The starting design is a nanobody that sits against the strands and neighboring loops of a DUF1579 domain-containing protein from Saprospiraceae.

Target: MKKEIENKDFQYEYTGAQYSERELLFKGLKPLTGKQLRKLITNKTVYGDYTMGYKFIADIHESGDTEGINHVGSRDFGKWTIDEDANTLQLVWENHWLDTVTRAYEMNGHIEFYDVDTGRWRTSFKIFENWEKE

Starting nanobody: QVQLQESGGGLVEAGGSLRLSCLGSGLFSSFILVGWFRQAPGKEREFVASIFSIGGVTNYADSVKGRFTISRDNAKNTVYLQMSSLKPEDTAVYYCAGLRLRRPKVWGQGTQVTVSS

Predicted structure:
Amino acid sequence: MKKEIENKDFQYEYTGAQYSERELLFKGLKPLTGKQLRKLITNKTVYGDYTMGYKFIADIHESGDTEGINHVGSRDFGKWTIDEDANTLQLVWENHWLDTVTRAYEMNGHIEFYDVDTGRWRTSFKIFENWEKE
Amino acid sequence: QVQLQESGGGLVEAGGSLRLSCLGSGLFSSFILVGWFRQAPGKEREFVASIFSIGGVTNYADSVKGRFTISRDNAKNTVYLQMSSLKPEDTAVYYCAGLRLRRPKVWGQGTQVTVSS
């Protein structure tokens, strides 16, 4: 029962808080390279979770800018940077929503981000291409 | 520009139910978040419930969890707030709001809900 749920649940309702980085490595997942991550997220709109149960949508603009809107209607602006030598994503927000440097893991339509120093989960992205039709 | 209009408010007895509607005109599909907020006299406007267009993910204030349900009907350009087990403290003007990336927040004009004891 739980094995069947794991395969299906990763596609939709996965929040990123379900696994430690060590558990992902035990499952045989490898971090994305910075080049892989850049191709996945640049000019995309992402949906995800971040600290304290907040849910958000953000755009990941090729200029290095990002804007996020969370589920309670708050907005923030920030910068994203990928270091292709270290294979990390850095986020810095004007109102400090989620300032972090992370390693990324792709999991069945989600990308999970773990702090490079502590290994703690920081945020998740689900990528949506159709959002930019406006 | 996109506009939002609430309807469905009114007077209802405690324990009763109401369904609020937030009808969008224009590019309603461009809202990535639609939320309900409420403001009682002399108080600040507070979050009630929201729904993301992506995945239909819903979120609720603790004070309404289990009693209110938010839903979205894209074909009708409408977001609903089904309110049940209403209490006098739910009395407020209810506003819907829509958010889009790179655009200002859009508010409706509000609908009064009054719950009598």

Structures and outcomes alike come from computational assessment of the interface, not from experiments. Numbering runs sequentially along each chain rather than following an antibody scheme.

Of the binder's three binding loops, CDR1 reaches target Ile57, Ile69, His71 and Trp131. CDR2 covers target Tyr47, Lys55 through Ile57 and His71, while CDR3 runs along target Asp59, Glu67, Ile69, Gly73 and Arg75. Each trial changes the incumbent, the best binder so far. Residues belong to the binder unless marked as the target's.

Q: What does Ser53Val do in CDR2?

A: The calculation has no real preference, so the incumbent stays. Serine rests against target Trp131, whereas the branched, nonpolar valine finds no lasting partner. That contact seems to contribute little.

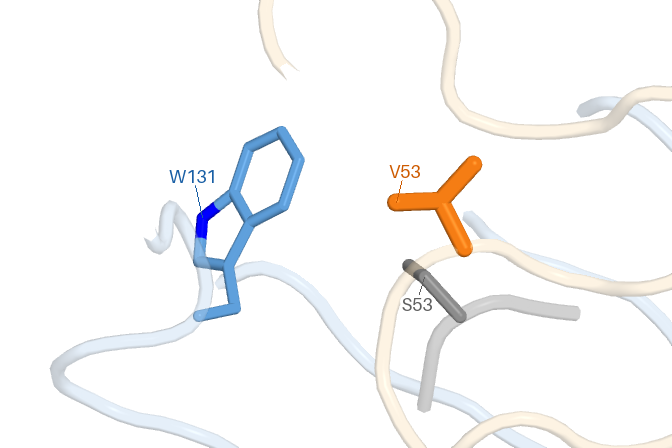
Ser53Val beside target Trp131, with the old side chain gray, the new one orange and target residues blue. Only one of the repeated predictions is pictured each time, with dashes for its possible hydrogen bonds; only those that persist from model to model count as bonds in the text.

Q: How does Arg102His/Pro104Glu fare in CDR3?

A: It is strongly disfavored, and the binder can no longer be placed reliably. In the incumbent, Arg102 forms a salt bridge with target Asp59 and a backbone hydrogen bond to target Glu67, while Pro104 grazes target Arg75. Shorter, mostly neutral histidine may serve those acids poorly, and removing proline may loosen the loop, but the effects cannot be separated.

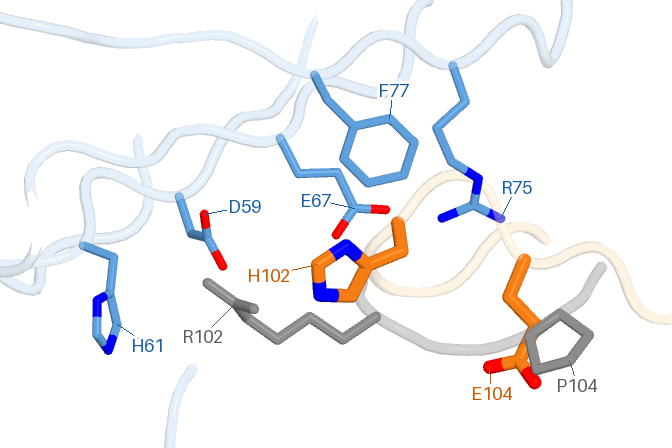
Arg102His/Pro104Glu laid onto the earlier pose, near target Asp59, Glu67 and Arg75.

Q: What comes of Leu27Tyr in CDR1?

A: The result is essentially a tie, and the incumbent remains. Leucine only brushes target Glu134, and tyrosine makes no persistent contact. A larger ring apparently has little to offer at this fringe.

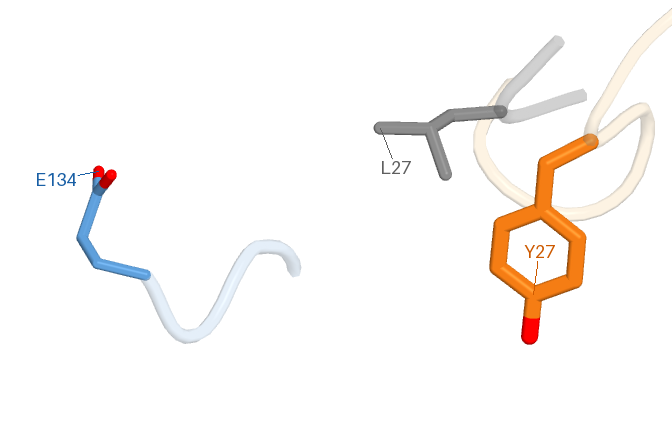
Leu27Tyr near target Glu134.

Q: And Gly55Ile, in CDR2?

A: The calculation favors it, making it the new incumbent. Glycine has no side chain and no consistent partner, but isoleucine nestles against target Phe10, Tyr47 and Phe128. The gain probably comes from covering this aromatic patch with a hydrophobic group.

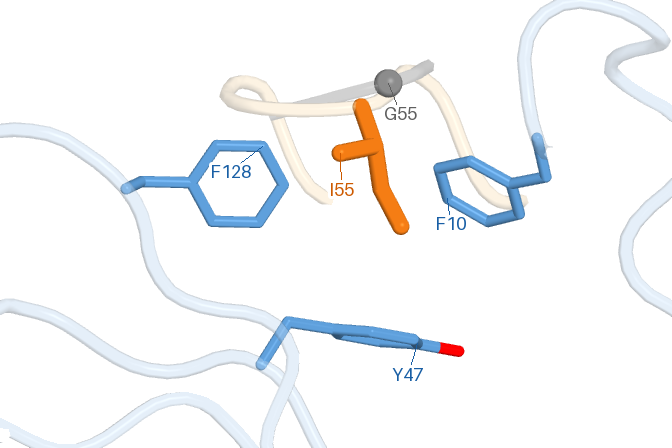
Gly55Ile with target Phe10, Tyr47 and Phe128.

Q: What happens with Leu33Ile/Phe52Val, spanning CDR1 and CDR2?

A: The pair is heavily disfavored and yields no dependable placement. The incumbent's Leu33 lies against target Ile69 and His71, and Phe52 spreads across target Tyr47, Lys55, Phe56, Ile57, Asn70 and His71. Valine is probably too small to replace that ring, though isoleucine's different branching at 33 may also contribute.

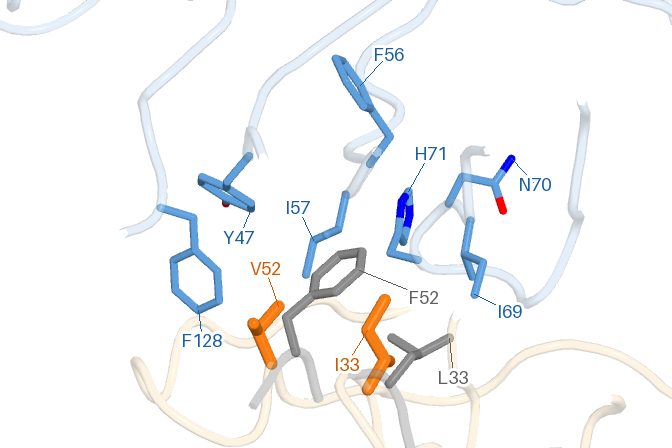
Leu33Ile/Phe52Val with target Tyr47, Phe56, Ile57, Ile69 and His71.

Q: What about Leu33Asn by itself?

A: This is also strongly disfavored by the calculation, leaving the binding mode uncertain. Asparagine is near leucine in size, but brings a polar amide to the spot beside target Ile69 and His71. The position appears to need a nonpolar side chain.

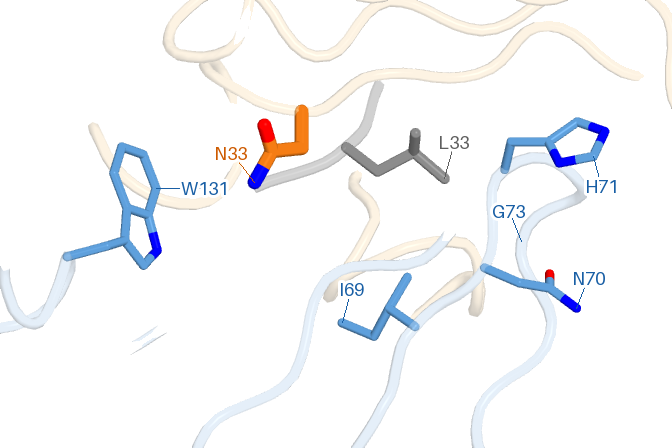
Leu33Asn laid onto the earlier pose, near target Ile69 and His71.

Q: How does Phe52Arg/Ile55Phe/Asn59Leu/Leu101Lys, across CDR2 and CDR3, compare?

A: It is disfavored by a wide margin, with no trustworthy arrangement of the complex. Charges replace Phe52's broadly engaged ring and Leu101, which meets target Asp59, Glu67 and Ile69. The set also alters Ile55 on the aromatic patch and Asn59 beside target His71. Burying charge is a plausible cost, but no single change can be blamed.

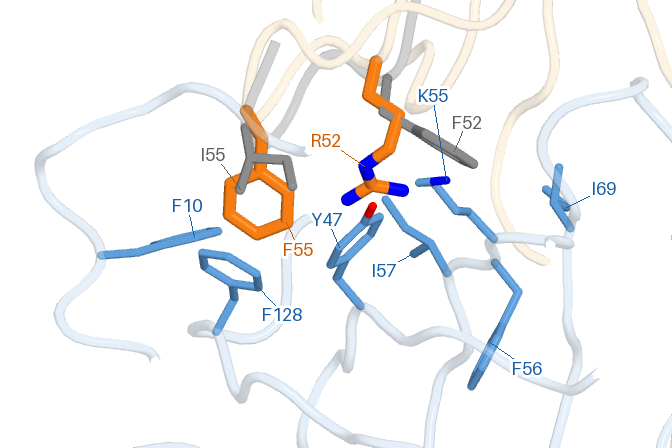
Phe52Arg and Ile55Phe laid onto the earlier pose, near target Phe10, Tyr47, Phe56 and Ile57.

Q: What is the effect of Leu99Pro in CDR3?

A: The calculation strongly disfavors it. Leucine touches target Ile69 and Gly73, while proline retains only Ile69. Beyond shortening the reach, proline restricts the backbone, which may disturb the following stretch that hydrogen-bonds to the target.

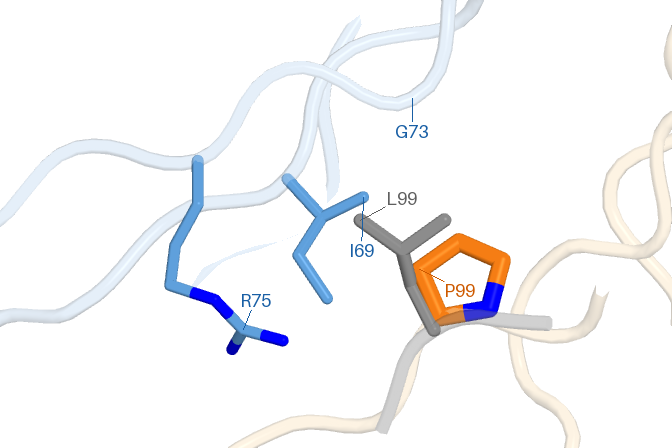
Leu99Pro with target Ile69, Gly73 and Arg75.

Q: Where does Leu99Phe/Lys105Pro, also in CDR3, land?

A: It is favored, and both changes carry forward. Phe99 keeps the contacts with target Ile69 and Gly73. Pro105 gives up lysine's hydrogen bond to the target Gly73 backbone and just skims target Arg75, while Ile32 takes over from Leu33 against target Ile69. A broader hydrophobic face or a stiffer loop could explain the gain, but neither change is tested alone.

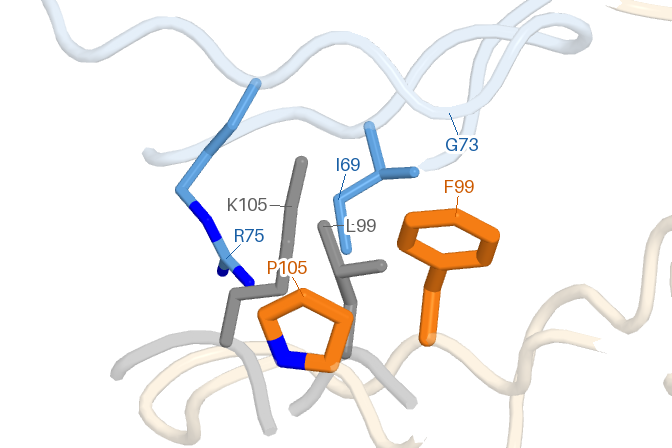
Leu99Phe/Lys105Pro with target Ile69, Gly73 and Arg75.

Q: What does Leu101Tyr bring to CDR3?

A: It is neither favored nor disfavored, and is not adopted here. Tyrosine keeps leucine's contacts with target Asp59 and Glu67 through Ile69, adding a hydrogen bond to target Asp59 and a backbone one to target Arg75. However, Arg102 moves its salt bridge from target Asp59 to Glu67 and loses its backbone bond there. Gains and losses may cancel.

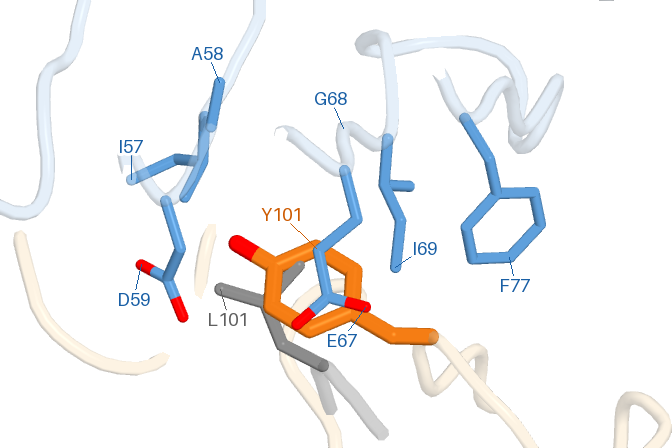
Leu101Tyr with target Asp59, Glu67, Gly68 and Ile69.

Q: What of Ile32Leu/Ile54Arg/Val57Ile/Leu101Tyr, involving all three loops?

A: Favored by the calculation, this set becomes the incumbent. The binder shifts, with Leu32 still against target Ile57 and Ile69. Arg54 exchanges a nonpolar contact with target Phe128 for a salt bridge to target Glu129, and residue 57 moves from target Tyr47 and Lys55 to Phe10 and Tyr12.

Tyr101 hydrogen-bonds to target Asp59, including its backbone, and to target Arg75, while Arg102 turns to target Glu67 and Phe77. Since Leu101Tyr alone is neutral, the gain presumably needs one or more of the other changes.

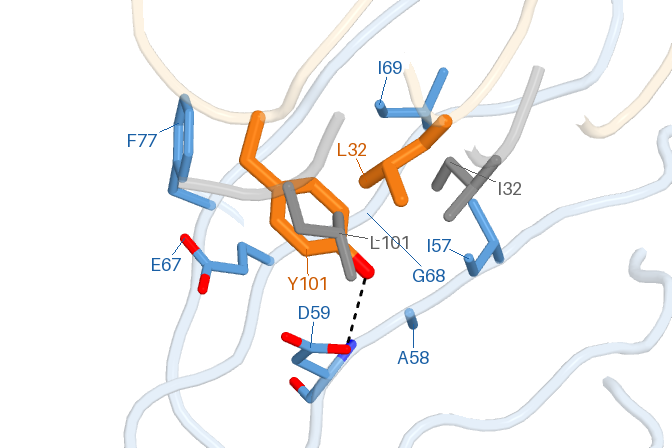
Ile32Leu and Leu101Tyr with target Ile57, Asp59, Glu67 and Ile69.

Q: How is Gly56Pro, in CDR2, judged?

A: It is disfavored. Glycine makes a backbone hydrogen bond to target Gln11, which proline trades for contact with target Phe10 and Trp131. Proline lacks both an amide hydrogen and glycine's flexibility, and either loss could outweigh the added packing.

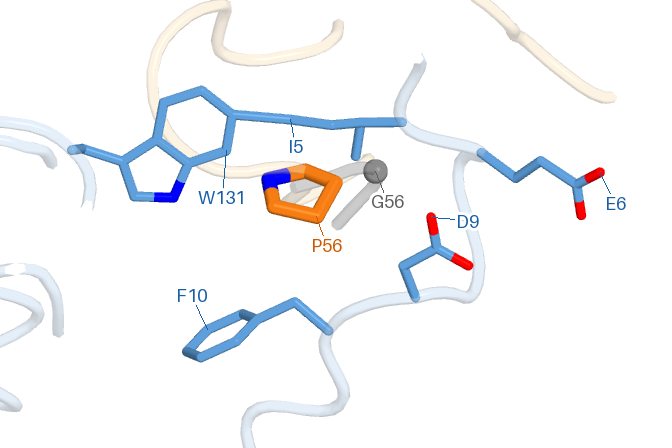
Gly56Pro with target Asp9, Phe10 and Trp131.

Q: What follows from Leu33Phe/Ile57Leu/Arg102Lys/Pro105Tyr, distributed over the three loops?

A: The calculation disfavors the combination. The binder repositions, with Phe33 extending to target Gly73 and Tyr105 meeting target Ile69 and hydrogen-bonding to the target Gly73 backbone. But Leu57 leaves target Phe10 and Tyr12 for Lys55, Lys102 holds target Glu67 by a backbone bond instead of a salt bridge, and Arg100 loses its backbone bond to target Arg75. These losses may outweigh the gains, though no change is isolated.

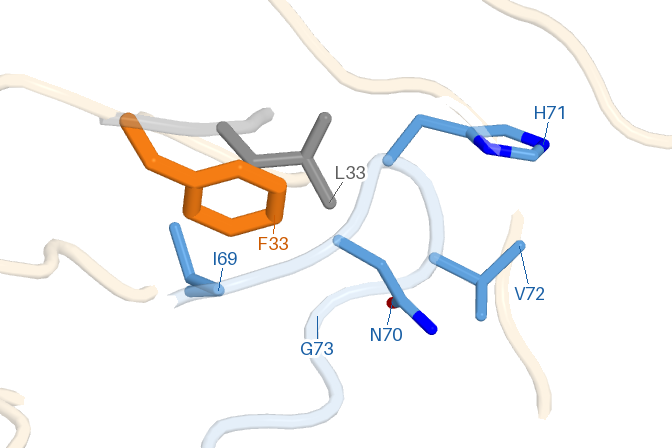
Leu33Phe with target Ile69, His71 and Gly73.

Q: How does Leu33Tyr do alone in CDR1?

A: It is disfavored too. Tyrosine keeps leucine's partners and adds hydrogen bonds to the backbone of target His71 and Gly73. Yet the binder moves, separating Phe99 from target Gly73, Arg100 from target Arg75 and Ile57 from target Tyr12, despite new contacts elsewhere. The first two losses also accompany Phe33, suggesting that a ring here crowds CDR3.

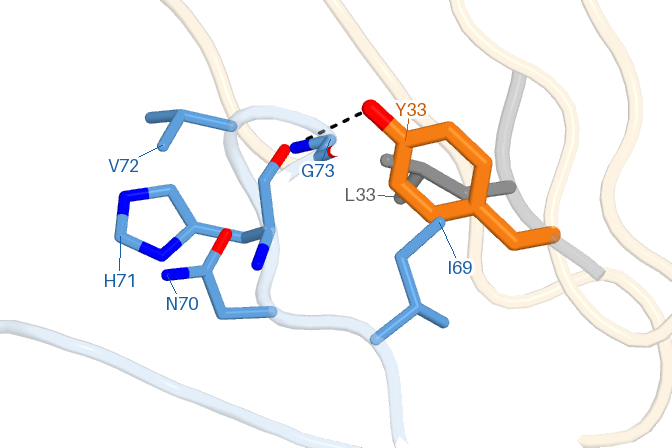
Leu33Tyr with target Ile69, His71 and Gly73.

Q: What results from Arg54Tyr/Ile55Tyr/Ile57Val/Arg100Tyr in CDR2 and CDR3?

A: The set is disfavored by the calculation. Tyr54 replaces the salt bridge to target Glu129 with a hydrogen bond to the target Glu132 backbone. Residue 55 moves from target Tyr47 to Phe10, Ile57 and Phe128, while Val57 leaves target Phe10 and Tyr12 for Tyr47. Tyr100 preserves the backbone bond to target Arg75. The lost salt bridge and rearranged CDR2 packing are both possible causes.

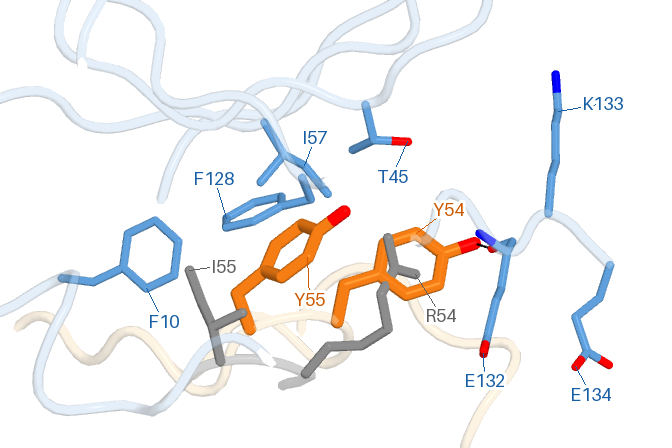
Arg54Tyr and Ile55Tyr with target Phe10, Ile57, Phe128 and Glu132.

Q: What does Phe52Trp do in CDR2?

A: The calculation disfavors it. Tryptophan keeps most of phenylalanine's partners, gaining target Ile69 and losing target Lys55. That swap hardly explains the decline, though the larger ring may fit less comfortably.

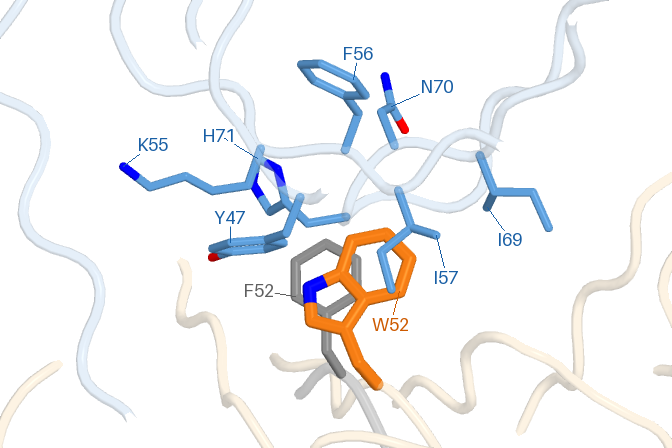
Phe52Trp with target Tyr47, Lys55, Ile57, Ile69 and His71.

Q: How does Ser50Lys/Ile55Val/Ile57Thr/Tyr101Asp fare across CDR2 and CDR3?

A: It is sharply disfavored, and no convincing complex emerges. Long lysine replaces a serine that hydrogen-bonds to the target His71 backbone, and smaller residues replace the isoleucines against target Tyr47, Phe10 and Tyr12. Asp101 would bring negative charge near target Asp59 and Glu67. Crowding, lost packing and repulsion could all contribute.

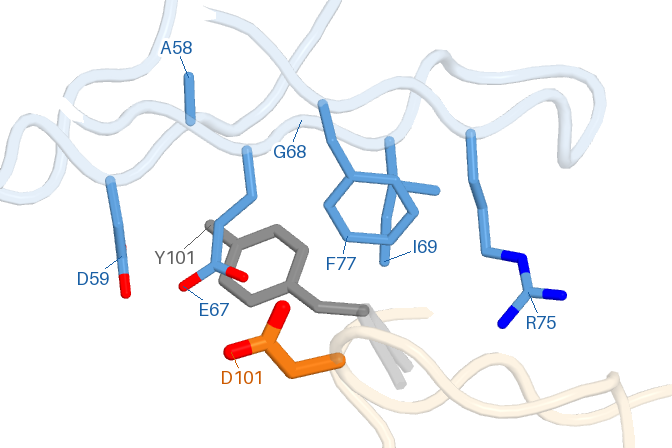
Tyr101Asp laid onto the earlier pose, near target Asp59, Glu67 and Arg75.

The best design overall carries Ile32Leu/Ile54Arg/Gly55Ile/Val57Ile/Leu99Phe/Leu101Tyr/Lys105Pro. The calculation strongly favors it over the start and models its interface with confidence.

Final nanobody: QVQLQESGGGLVEAGGSLRLSCLGSGLFSSFLLVGWFRQAPGKEREFVASIFSRIGITNYADSVKGRFTISRDNAKNTVYLQMSSLKPEDTAVYYCAGFRYRRPPVWGQGTQVTVSS

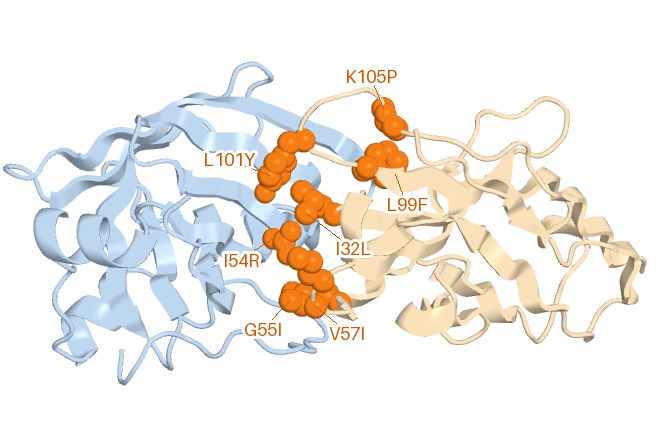
The whole final complex, with the target pale blue, the binder pale orange and side chains that differ from the start as orange spheres.

For this target, the predictions favor a well-fitted hydrophobic center: Phe52, Leu32, Leu33 and Phe99 together cover target Tyr47, Ile57, Ile69, His71 and Gly73. Position 52 does best with phenylalanine and position 33 with leucine. Isoleucine at 55, facing target Tyr47, is the one gain traced to a single change, and Ile57 accompanies it against target Phe10 and Tyr12.

Around this center, the favored design pairs Arg54 with target Glu129, Arg102 with target Glu67 and Tyr101 with target Asp59, although none is shown to help by itself. It also keeps hydrogen bonds involving the backbone, from Ser50 to target His71, Gly56 to target Gln11, and CDR3 to target Arg75.

The predictions argue against asparagine or tyrosine at 33, tryptophan at 52, and proline at 56 or 99. Less certainly, since these appear only in combinations, they discourage a small or charged residue at 52, a charged one at 101 and replacing Arg102. New contacts seem most useful when they leave the existing ones in place.